# Editing an antibody Fv against the afadin Ras-associating domain

The target was the Ras-associating domain of mouse afadin: FHGVMRFYFQDKAAGNFATKCIRVSSTATTQDVIETLAEKFRPDMRMLSSPKYSLYEVHVSGERRLDIDEKPLVVQLNWNKDDREGRFVLKNEND

The starting Fv, numbered sequentially along each chain, was: VH: QITLKESGPTLVKPTQTLTLTCTFSGFGQLNEVQSISWIRQPPGKALEWLASIDHEDKKFYNPSLKSRLTVTKDTSKNQVVLTMTNMDPVDTATYYCARENFGTFDYWGQGTLVTVSS VL: DIQMTQSPSSLSTSVGDRVTITCRASQDIGVSLAWYQQKPGKAPKLLIYDAITLRSGVASRFSGSGSGTDFTFTISSLQPEDVATYFCQQVKGQPFTFGQGTKLEIK

Predicted starting complex, target first:
């Protein structure tokens, strides 16, 4: 099955985070999601040329980096109800 | 329970420096997408973002006021301090501190009215 | 800087009525928009972020829509406790800027 997921990434020119929504398969891995974001958003994304992006889940309680073979949509669906305001953030590990 | 509270003078004369302190509790250390921010609201007017300070003490200022603003943080006291120089009657406003999360302000202090008059 | 323009500036309607407030950005901000409620003498309260996402604990009669430059805030059935001023905020980037507000009253 599929879901719509929102991702955040730092926009240094704007001084905040930009956000994009994409349709994600329940079988899509972290690697697949990063590649999809790179393909979908290349004109306005400095991250498109970097091999060192990582995906994080960010909650009030803290953050966790997803392994490249995890499935972000499944991760989101398994969030506790108290974590429902969690967000996915792409980070450039070269920073 | 997340709380923020502003403290400082309520009356300031023109040209003086305003110093406000935000004391916060109920949340741990800020993560990288969170900041403590200062926002003001002149009577009957729109909110104006002034400054933010993040978990690594990186400071962000509204460019229109940057030369007059300083924000600092004392993590051991759970305090953020705003200093604004050369106050003018047009700076009369309610000053709020708030927790900024991804650029929105999800928890606010009660605000403190600062009047600037001679 | 990104300017945010709200309309109307004030609105008086009846309990149970549908309320619609609009916000326009001077440039494309995608969905990077928030809505706040502010009661007299009180700090703003965040209701909606990312244009459409209701904050936890916010009543379901509140909703947001729009993307790009044009955004709408709706109260599906006005309640007495909804008397307040409502503001939009662009969240696209610093400096963060706010709409002038819409004062909502019950007639």
């Amino acid at each position: 099955f599929h879901g719509v997921m929102r991702f955040y990434f730092q926009d240094k020119a704007a001084g905040n985070f930009a956000t994009k929504c994409i349709r994600v398969s329940s079988t899509a891995t972290t690697q697949d999601v990063i590649e999809t974001l790179a393909e979908k958003f290349r004109p306005d994304m400095r991250m498109l040329s970097s091999p060192k992006y990582s995906l994080y889940e960010v909650h009030v309680s803290g953050e966790r980096r997803l392994d490249i073979d995890e499935k972000p949509l499944v991760v989101q669906l398994n969030w506790n109800k108290d974590d429902r305001e969690g967000r996915f953030v792409l980070k450039n590990e070269n920073d | 329970q997340i709380t923020l509270k502003e403290s400082g003078p309520t009356l300031v004369k023109p040209t003086q420096t305003l110093t406000l302190t935000c004391t916060f509790s109920g949340f741990g250390q800020l993560n990288e997408v969170q900041s403590i921010s200062w926002i003001r609201q002149p009577p009957g007017k729109a909110l104006e973002w002034l400054a933010s300070i993040d978990h690594e003490d990186k400071k962000f200022y509204n460019p229109s006021l940057k030369s007059r603003l300083t924000v600092t943080k004392d993590t051991s006291k759970n305090q953020v301090v705003l200093t604004m120089t050369n106050m003018d009657p047009v700076d009369t406003a309610t000053y709020y501190c708030a927790r900024e999360n991804f650029g929105t302000f999800d928890y606010w202090g009660q605000g403190t009215l600062v009047t600037v008059s001679s | 800087d990104i300017q945010m323009t709200q309309s109307p500036s004030s609105l008086s309607t009846s309990v149970g009525d549908r309320v619609t407030i609009t916000c326009r950005a001077s440039q494309d901000i995608g969905v990077s928009l928030a809505w706040y409620q502010q009661k007299p003498g009180k700090a703003p309260k965040l209701l909606i972020y990312d244009a459409i996402t209701l904050r936890s604990g916010v009543a379901s009669r509140f909703s947001g829509s729009g993307s790009g430059t044009d955004f709408t805030f709706t109260i599906s059935s006005l309640q007495p406790e909804d008397v307040a001023t409502y503001f939009c905020q662009q969240v696209k980037g610093q400096p963060f800027t706010f709409g002038q507000g819409t004062k909502l009253e019950i007639k």

Every structure and binding outcome here was predicted by computation, and none was measured.

1. Heavy-chain S35->R replaced a CDR-H1 serine that had no consistent contact with the target. The variant ranked better than the start and became the incumbent. The arginine hydrogen-bonded to the backbone of target G15, although heavy-chain E32 stopped packing against target K91. Its length probably let it reach a backbone group that serine could not.

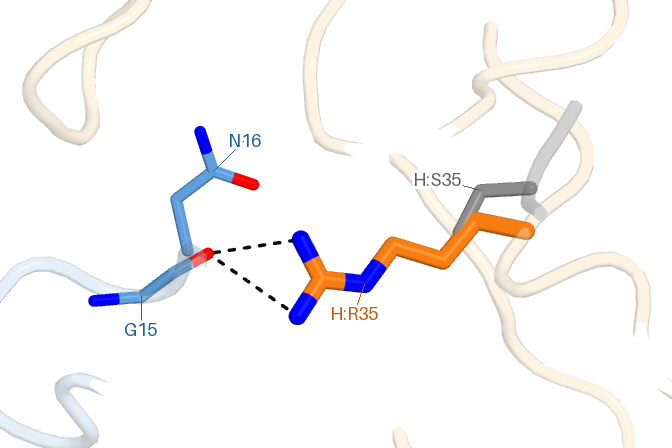
Heavy-chain S35->R near target G15 and N16, with the old side chain gray, the new one orange and target residues blue. Only one of the repeated predictions is pictured each time, with dashes for its possible hydrogen bonds; the text goes by what most predictions agree on, which may be fewer bonds.

2. Heavy-chain V33->Y in CDR-H1 came with light-chain I52->Y in CDR-L2 and G93->R in CDR-L3. Neither V33 nor I52 had a stable contact, and G93 only grazed target A14. Predicted affinity increased greatly, and all three edits were kept. Heavy-chain Y33 packed against target F17, V58, E63, V89 and K91, hydrogen-bonding to E63 and K91. Light-chain Y52 hydrogen-bonded to target R6, and light-chain R93 rested against target A14. Tyrosine's ring and hydroxyl seemed well suited to the mixed hydrophobic and charged patch facing heavy-chain position 33, but no single edit could be credited.

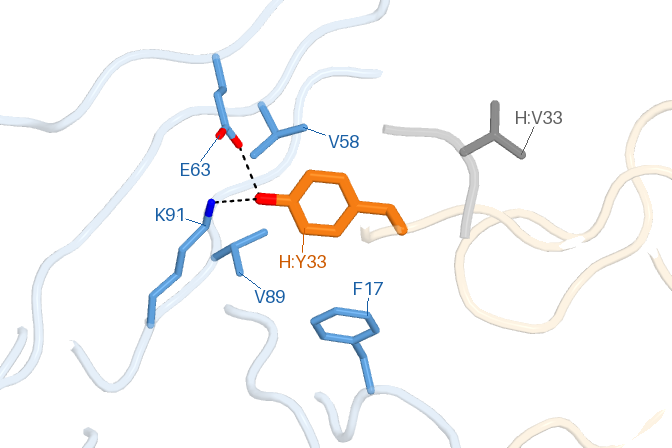
Heavy-chain V33->Y among target F17, V58, E63, V89 and K91, with the old binder overlaid on the new pose.

3. Light-chain S32->Q lengthened a CDR-L1 residue that brushed target T19. The ranking was about the same, so the incumbent stayed. Glutamine hydrogen-bonded to the backbone of target F17 and lay against A18 and T19. The cost of ordering and desolvating a flexible polar side chain may have cancelled those gains.

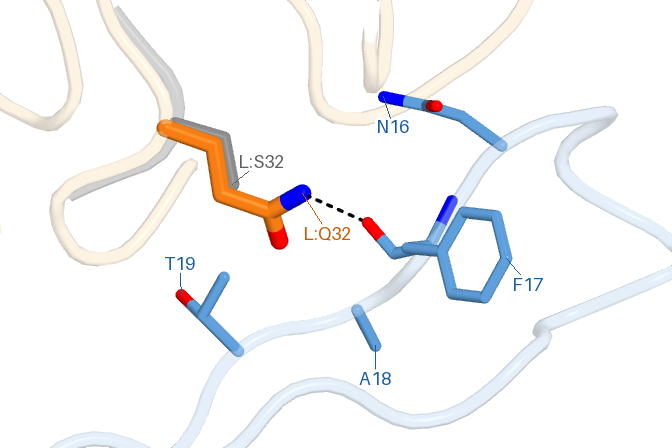
Light-chain S32->Q beside target N16, F17, A18 and T19.

4. Light-chain Y49->W, in the framework, was paired with R55->N in CDR-L2. Both old residues lightly touched target E85, and the tyrosine also skimmed target R87. Predicted affinity was essentially unchanged, and neither edit was kept. The tryptophan packed against target R84, E85 and R87, while the asparagine made a backbone hydrogen bond with R84. Either these contacts added little or the edits offset each other.

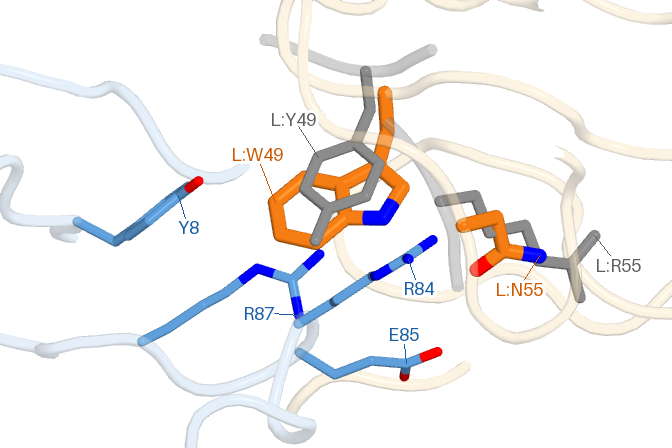
Light-chain Y49->W and R55->N with target Y8, R84, E85 and R87.

5. Heavy-chain G103->I in CDR-H3 joined light-chain D50->L in CDR-L2 and V91->L in CDR-L3. G103 and V91 had backbone hydrogen bonds to target N16, while D50 formed a salt bridge with target R6 and a hydrogen bond with target Y8. The combination ranked worse and was dropped. Heavy-chain I103 packed against target Y8, F17 and T19, but both it and heavy-chain F102 lacked the former bonds to N16. Light-chain L91 preserved its bond, whereas L50 retained only packing against target R6. Trading polar bonds for hydrophobic bulk probably hurt, though the blame could not be divided.

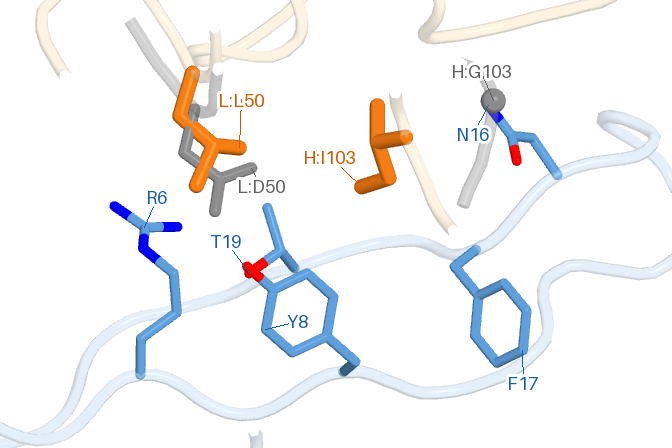
Heavy-chain G103->I and light-chain D50->L with target R6, Y8, N16, F17 and T19.

6. Light-chain Q94->Y altered a CDR-L3 residue that shared a backbone-to-backbone hydrogen bond with target A14, packed against G15 and hydrogen-bonded to its backbone. The variant ranked about level with the incumbent and was set aside. Tyrosine preserved the A14 bond and G15 packing, suggesting that the hydrogen bond to G15 was dispensable.

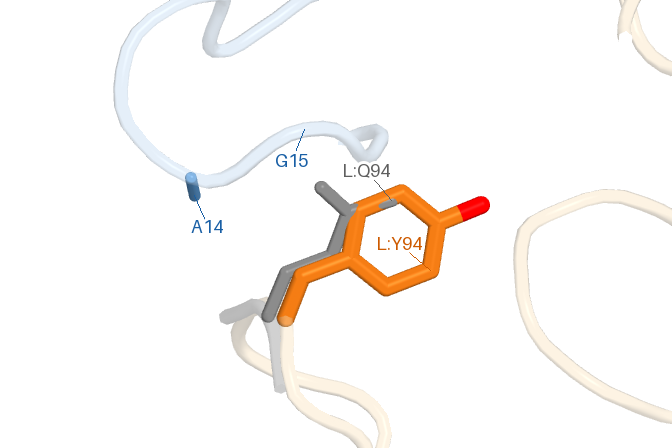
Light-chain Q94->Y beside target A14 and G15.

7. Light-chain S32->Q and Q94->Y were combined, replacing the serine near target T19 and the glutamine on target A14 and G15. Predicted affinity hardly moved, and the incumbent remained. Light-chain Q32 again bonded to the backbone of target F17, and the tyrosine sat as before. As in trial 6, heavy-chain F102 lost its bond to target N16. The two individually neutral edits showed no sign of cooperating.

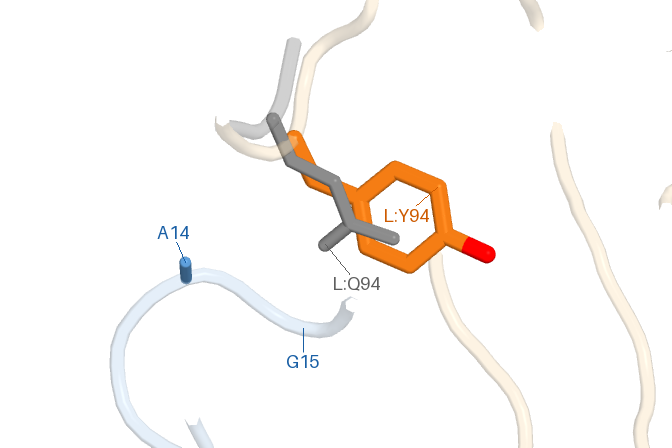
Light-chain Q94->Y in the paired variant, with target A14 and G15.

8. Light-chain Q94->S shortened the same glutamine that engaged target A14 and G15. Predicted affinity decreased, so glutamine stayed. Serine held the backbone bond to A14 but lost both the packing and the hydrogen bond with G15. Since tyrosine had given up that hydrogen bond without penalty, lost packing was the likelier cause.

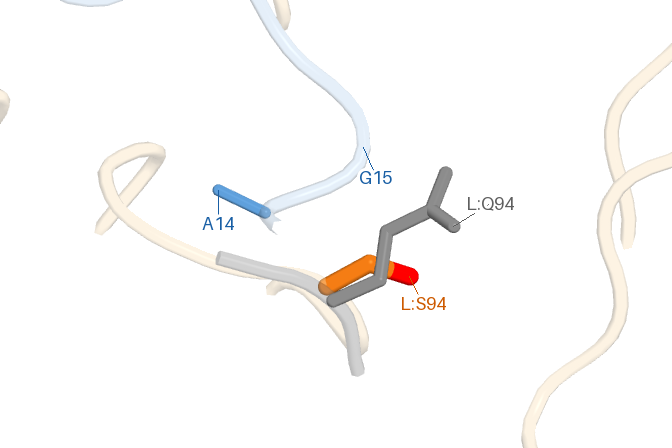
Light-chain Q94->S beside target A14 and G15.

9. Heavy-chain Q29->L changed a CDR-H1 residue with no persistent target contact. It ranked about the same and was not carried forward. Leucine did not engage the target either, so this position probably mattered little, despite some shifting of contacts elsewhere.

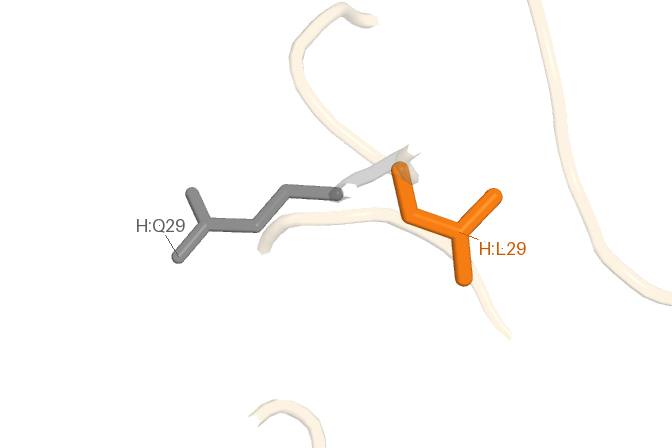
Heavy-chain Q29->L, with no target residue near enough to draw.

10. Light-chain R55->N was tried alone, removing the arginine that grazed target E85. It ranked worse and was discarded. Asparagine made no lasting contact. Heavy-chain R99 gained a salt bridge to target E85 and heavy-chain Y107 a hydrogen bond to target R84, but heavy-chain D106 also came close to the like-charged E85. Losing a positive charge there may have been costly, and light-chain W49 may have compensated in trial 4.

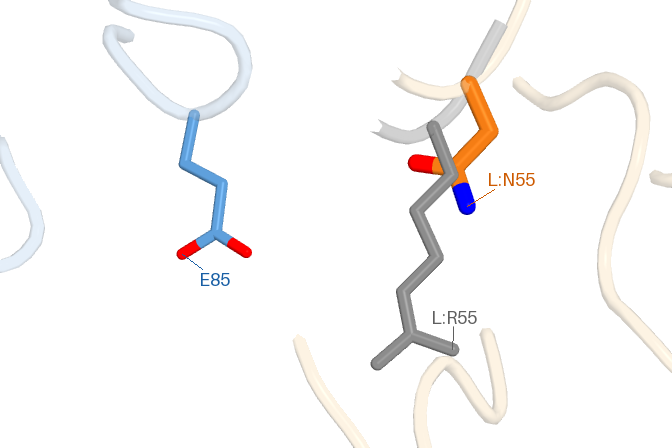
Light-chain R55->N near target E85.

11. Heavy-chain N101->D put a negative charge on a CDR-H3 residue in slight contact with target R87. Predicted affinity held steady, and the incumbent was retained. Aspartate formed a salt bridge with R87, while target R6 lost its packing with light-chain D50 and its hydrogen bond with light-chain Y52. Those losses, or the cost of desolvating the charge, may have absorbed the benefit.

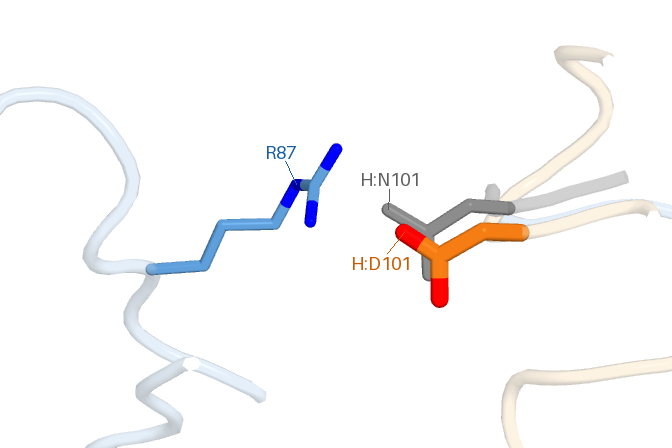
Heavy-chain N101->D near target R87.

12. Light-chain V31->E in CDR-L1 accompanied V91->Y in CDR-L3. V31 had brushed target R6 and T19, and V91 had a backbone hydrogen bond to target N16. The pair ranked slightly better and became the incumbent. The glutamate packed against R6 and formed a salt bridge with it, while the tyrosine simply kept the N16 bond. Charge pairing was a plausible source of the small gain, but neither edit was tested alone.

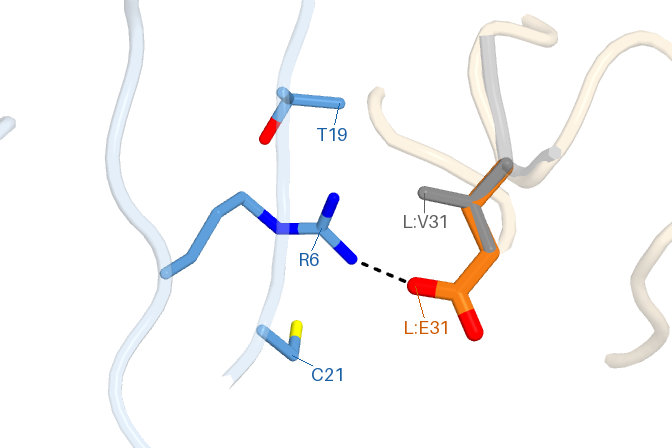
Light-chain V31->E with target R6, T19 and C21.

13. Light-chain D50->Y and Q94->V replaced the aspartate bonded to target R6 and Y8 and the glutamine on target A14 and G15. Predicted affinity decreased, and both edits were rejected. The tyrosine lay against target R6, Y8 and T19 without the salt bridge or hydrogen bond. Valine kept the same contacts as the tolerated tyrosine of trial 6. Together with trial 5, this pointed to the loss of D50, without isolating it.

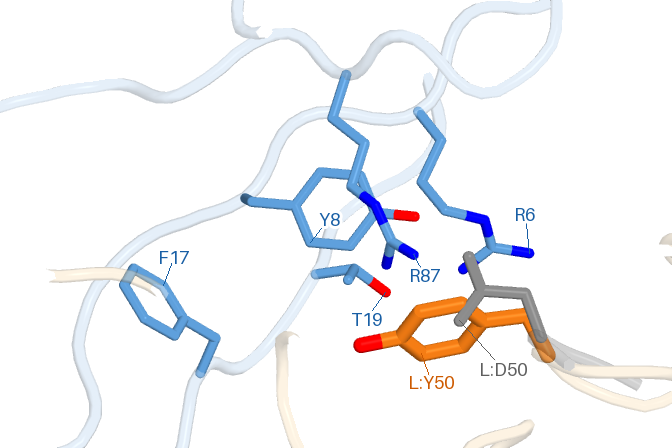
Light-chain D50->Y among target R6, Y8, F17, T19 and R87.

14. Light-chain F96->N removed a CDR-L3 ring that rested against target N16. The ranking scarcely changed, and phenylalanine stayed. Asparagine only skimmed N16, and heavy-chain F102 and G103 lost their backbone bonds to it. The contacts did not explain this tolerance, which cast doubt on those bonds as the cause of the decline in trial 5.

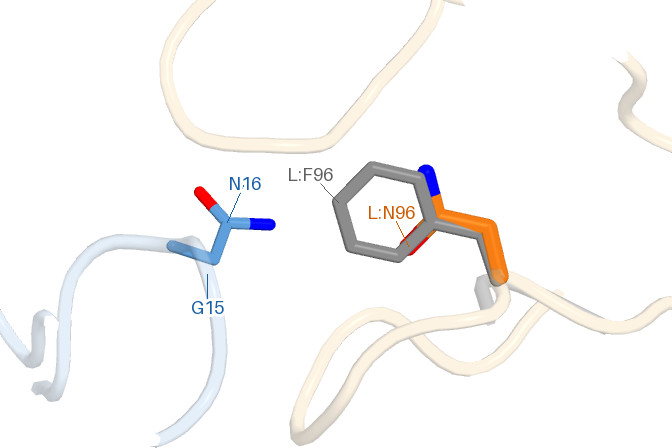
Light-chain F96->N beside target G15 and N16.

15. Light-chain Y52->E replaced the tyrosine hydrogen-bonded to target R6. With predicted affinity about the same, the incumbent stood. Glutamate made only glancing contact with R6 despite their opposite charges. That arginine already paired with light-chain E31 and D50, so another acid perhaps had little to offer.

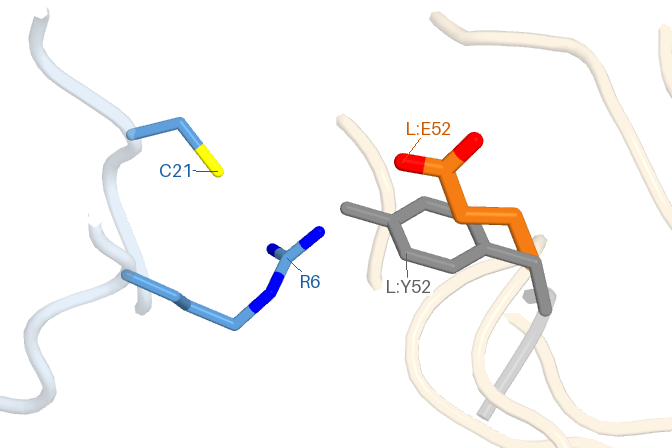
Light-chain Y52->E near target R6 and C21.

16. Light-chain Y52->D and Q94->Y changed the tyrosine bonded to target R6 and the glutamine contacting target A14 and G15. This variant ranked worse and was not adopted. The aspartate formed a salt bridge with R6, and the new tyrosine kept the A14 bond and G15 packing, while heavy-chain F102 lost its bond to target N16. Q94->Y had been neutral on an earlier incumbent, so suspicion fell on Y52->D. Being shorter than glutamate, aspartate may have held its charge nearer the neighboring acids, though it was never tested alone.

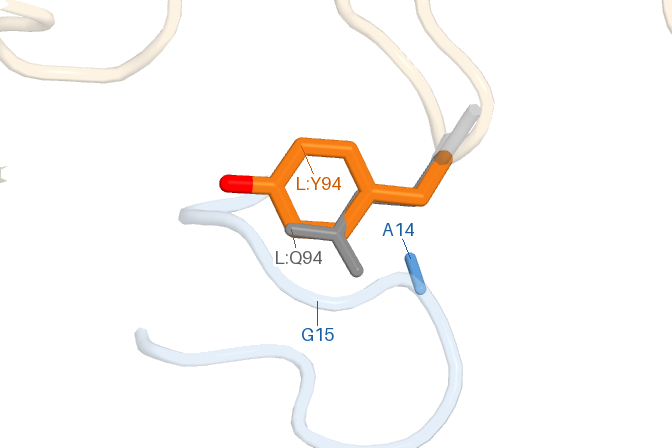
Light-chain Q94->Y with target A14 and G15.

The best design came from trial 12 and ranked far better than the start, with a confidently predicted interface. It carried heavy-chain V33->Y and S35->R and light-chain V31->E, I52->Y, V91->Y and G93->R: VH: QITLKESGPTLVKPTQTLTLTCTFSGFGQLNEYQRISWIRQPPGKALEWLASIDHEDKKFYNPSLKSRLTVTKDTSKNQVVLTMTNMDPVDTATYYCARENFGTFDYWGQGTLVTVSS VL: DIQMTQSPSSLSTSVGDRVTITCRASQDIGESLAWYQQKPGKAPKLLIYDAYTLRSGVASRFSGSGSGTDFTFTISSLQPEDVATYFCQQYKRQPFTFGQGTKLEIK

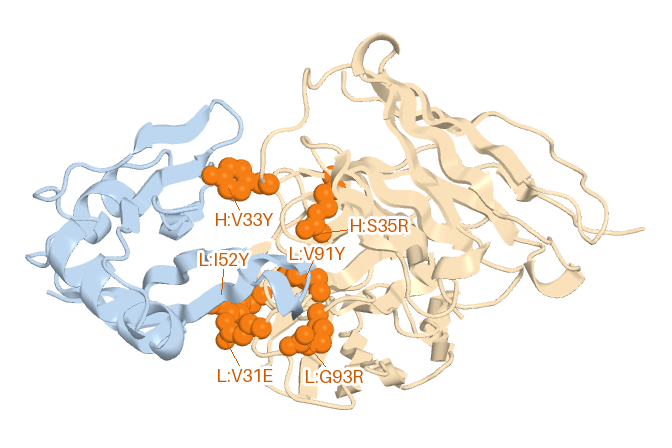
The final complex, with the target pale blue, the binder pale orange and side chains that differ from the start as orange spheres.

The predictions favored a binder with aromatic rings on the target's strands: heavy-chain Y33 and F102 both covered target F17 and V89, with the tyrosine also bonding to target E63 and K91. Y33 arrived with other edits and F102 was never varied, so their importance was inferred from contacts. Along target A13 to G15, the models favored side chains with reach, namely arginine at heavy-chain 35, possibly arginine at light-chain 93, and enough bulk at light-chain 94 to pack against G15. At target R6 they favored aspartate at light-chain 50, perhaps helped by glutamate at 31.

The predictions argued against serine at light-chain 94 and a lone light-chain R55->N edit, and less certainly against replacing light-chain D50 or placing aspartate at 52. Extra contacts at light-chain 32 or heavy-chain 101 were not enough to increase predicted affinity.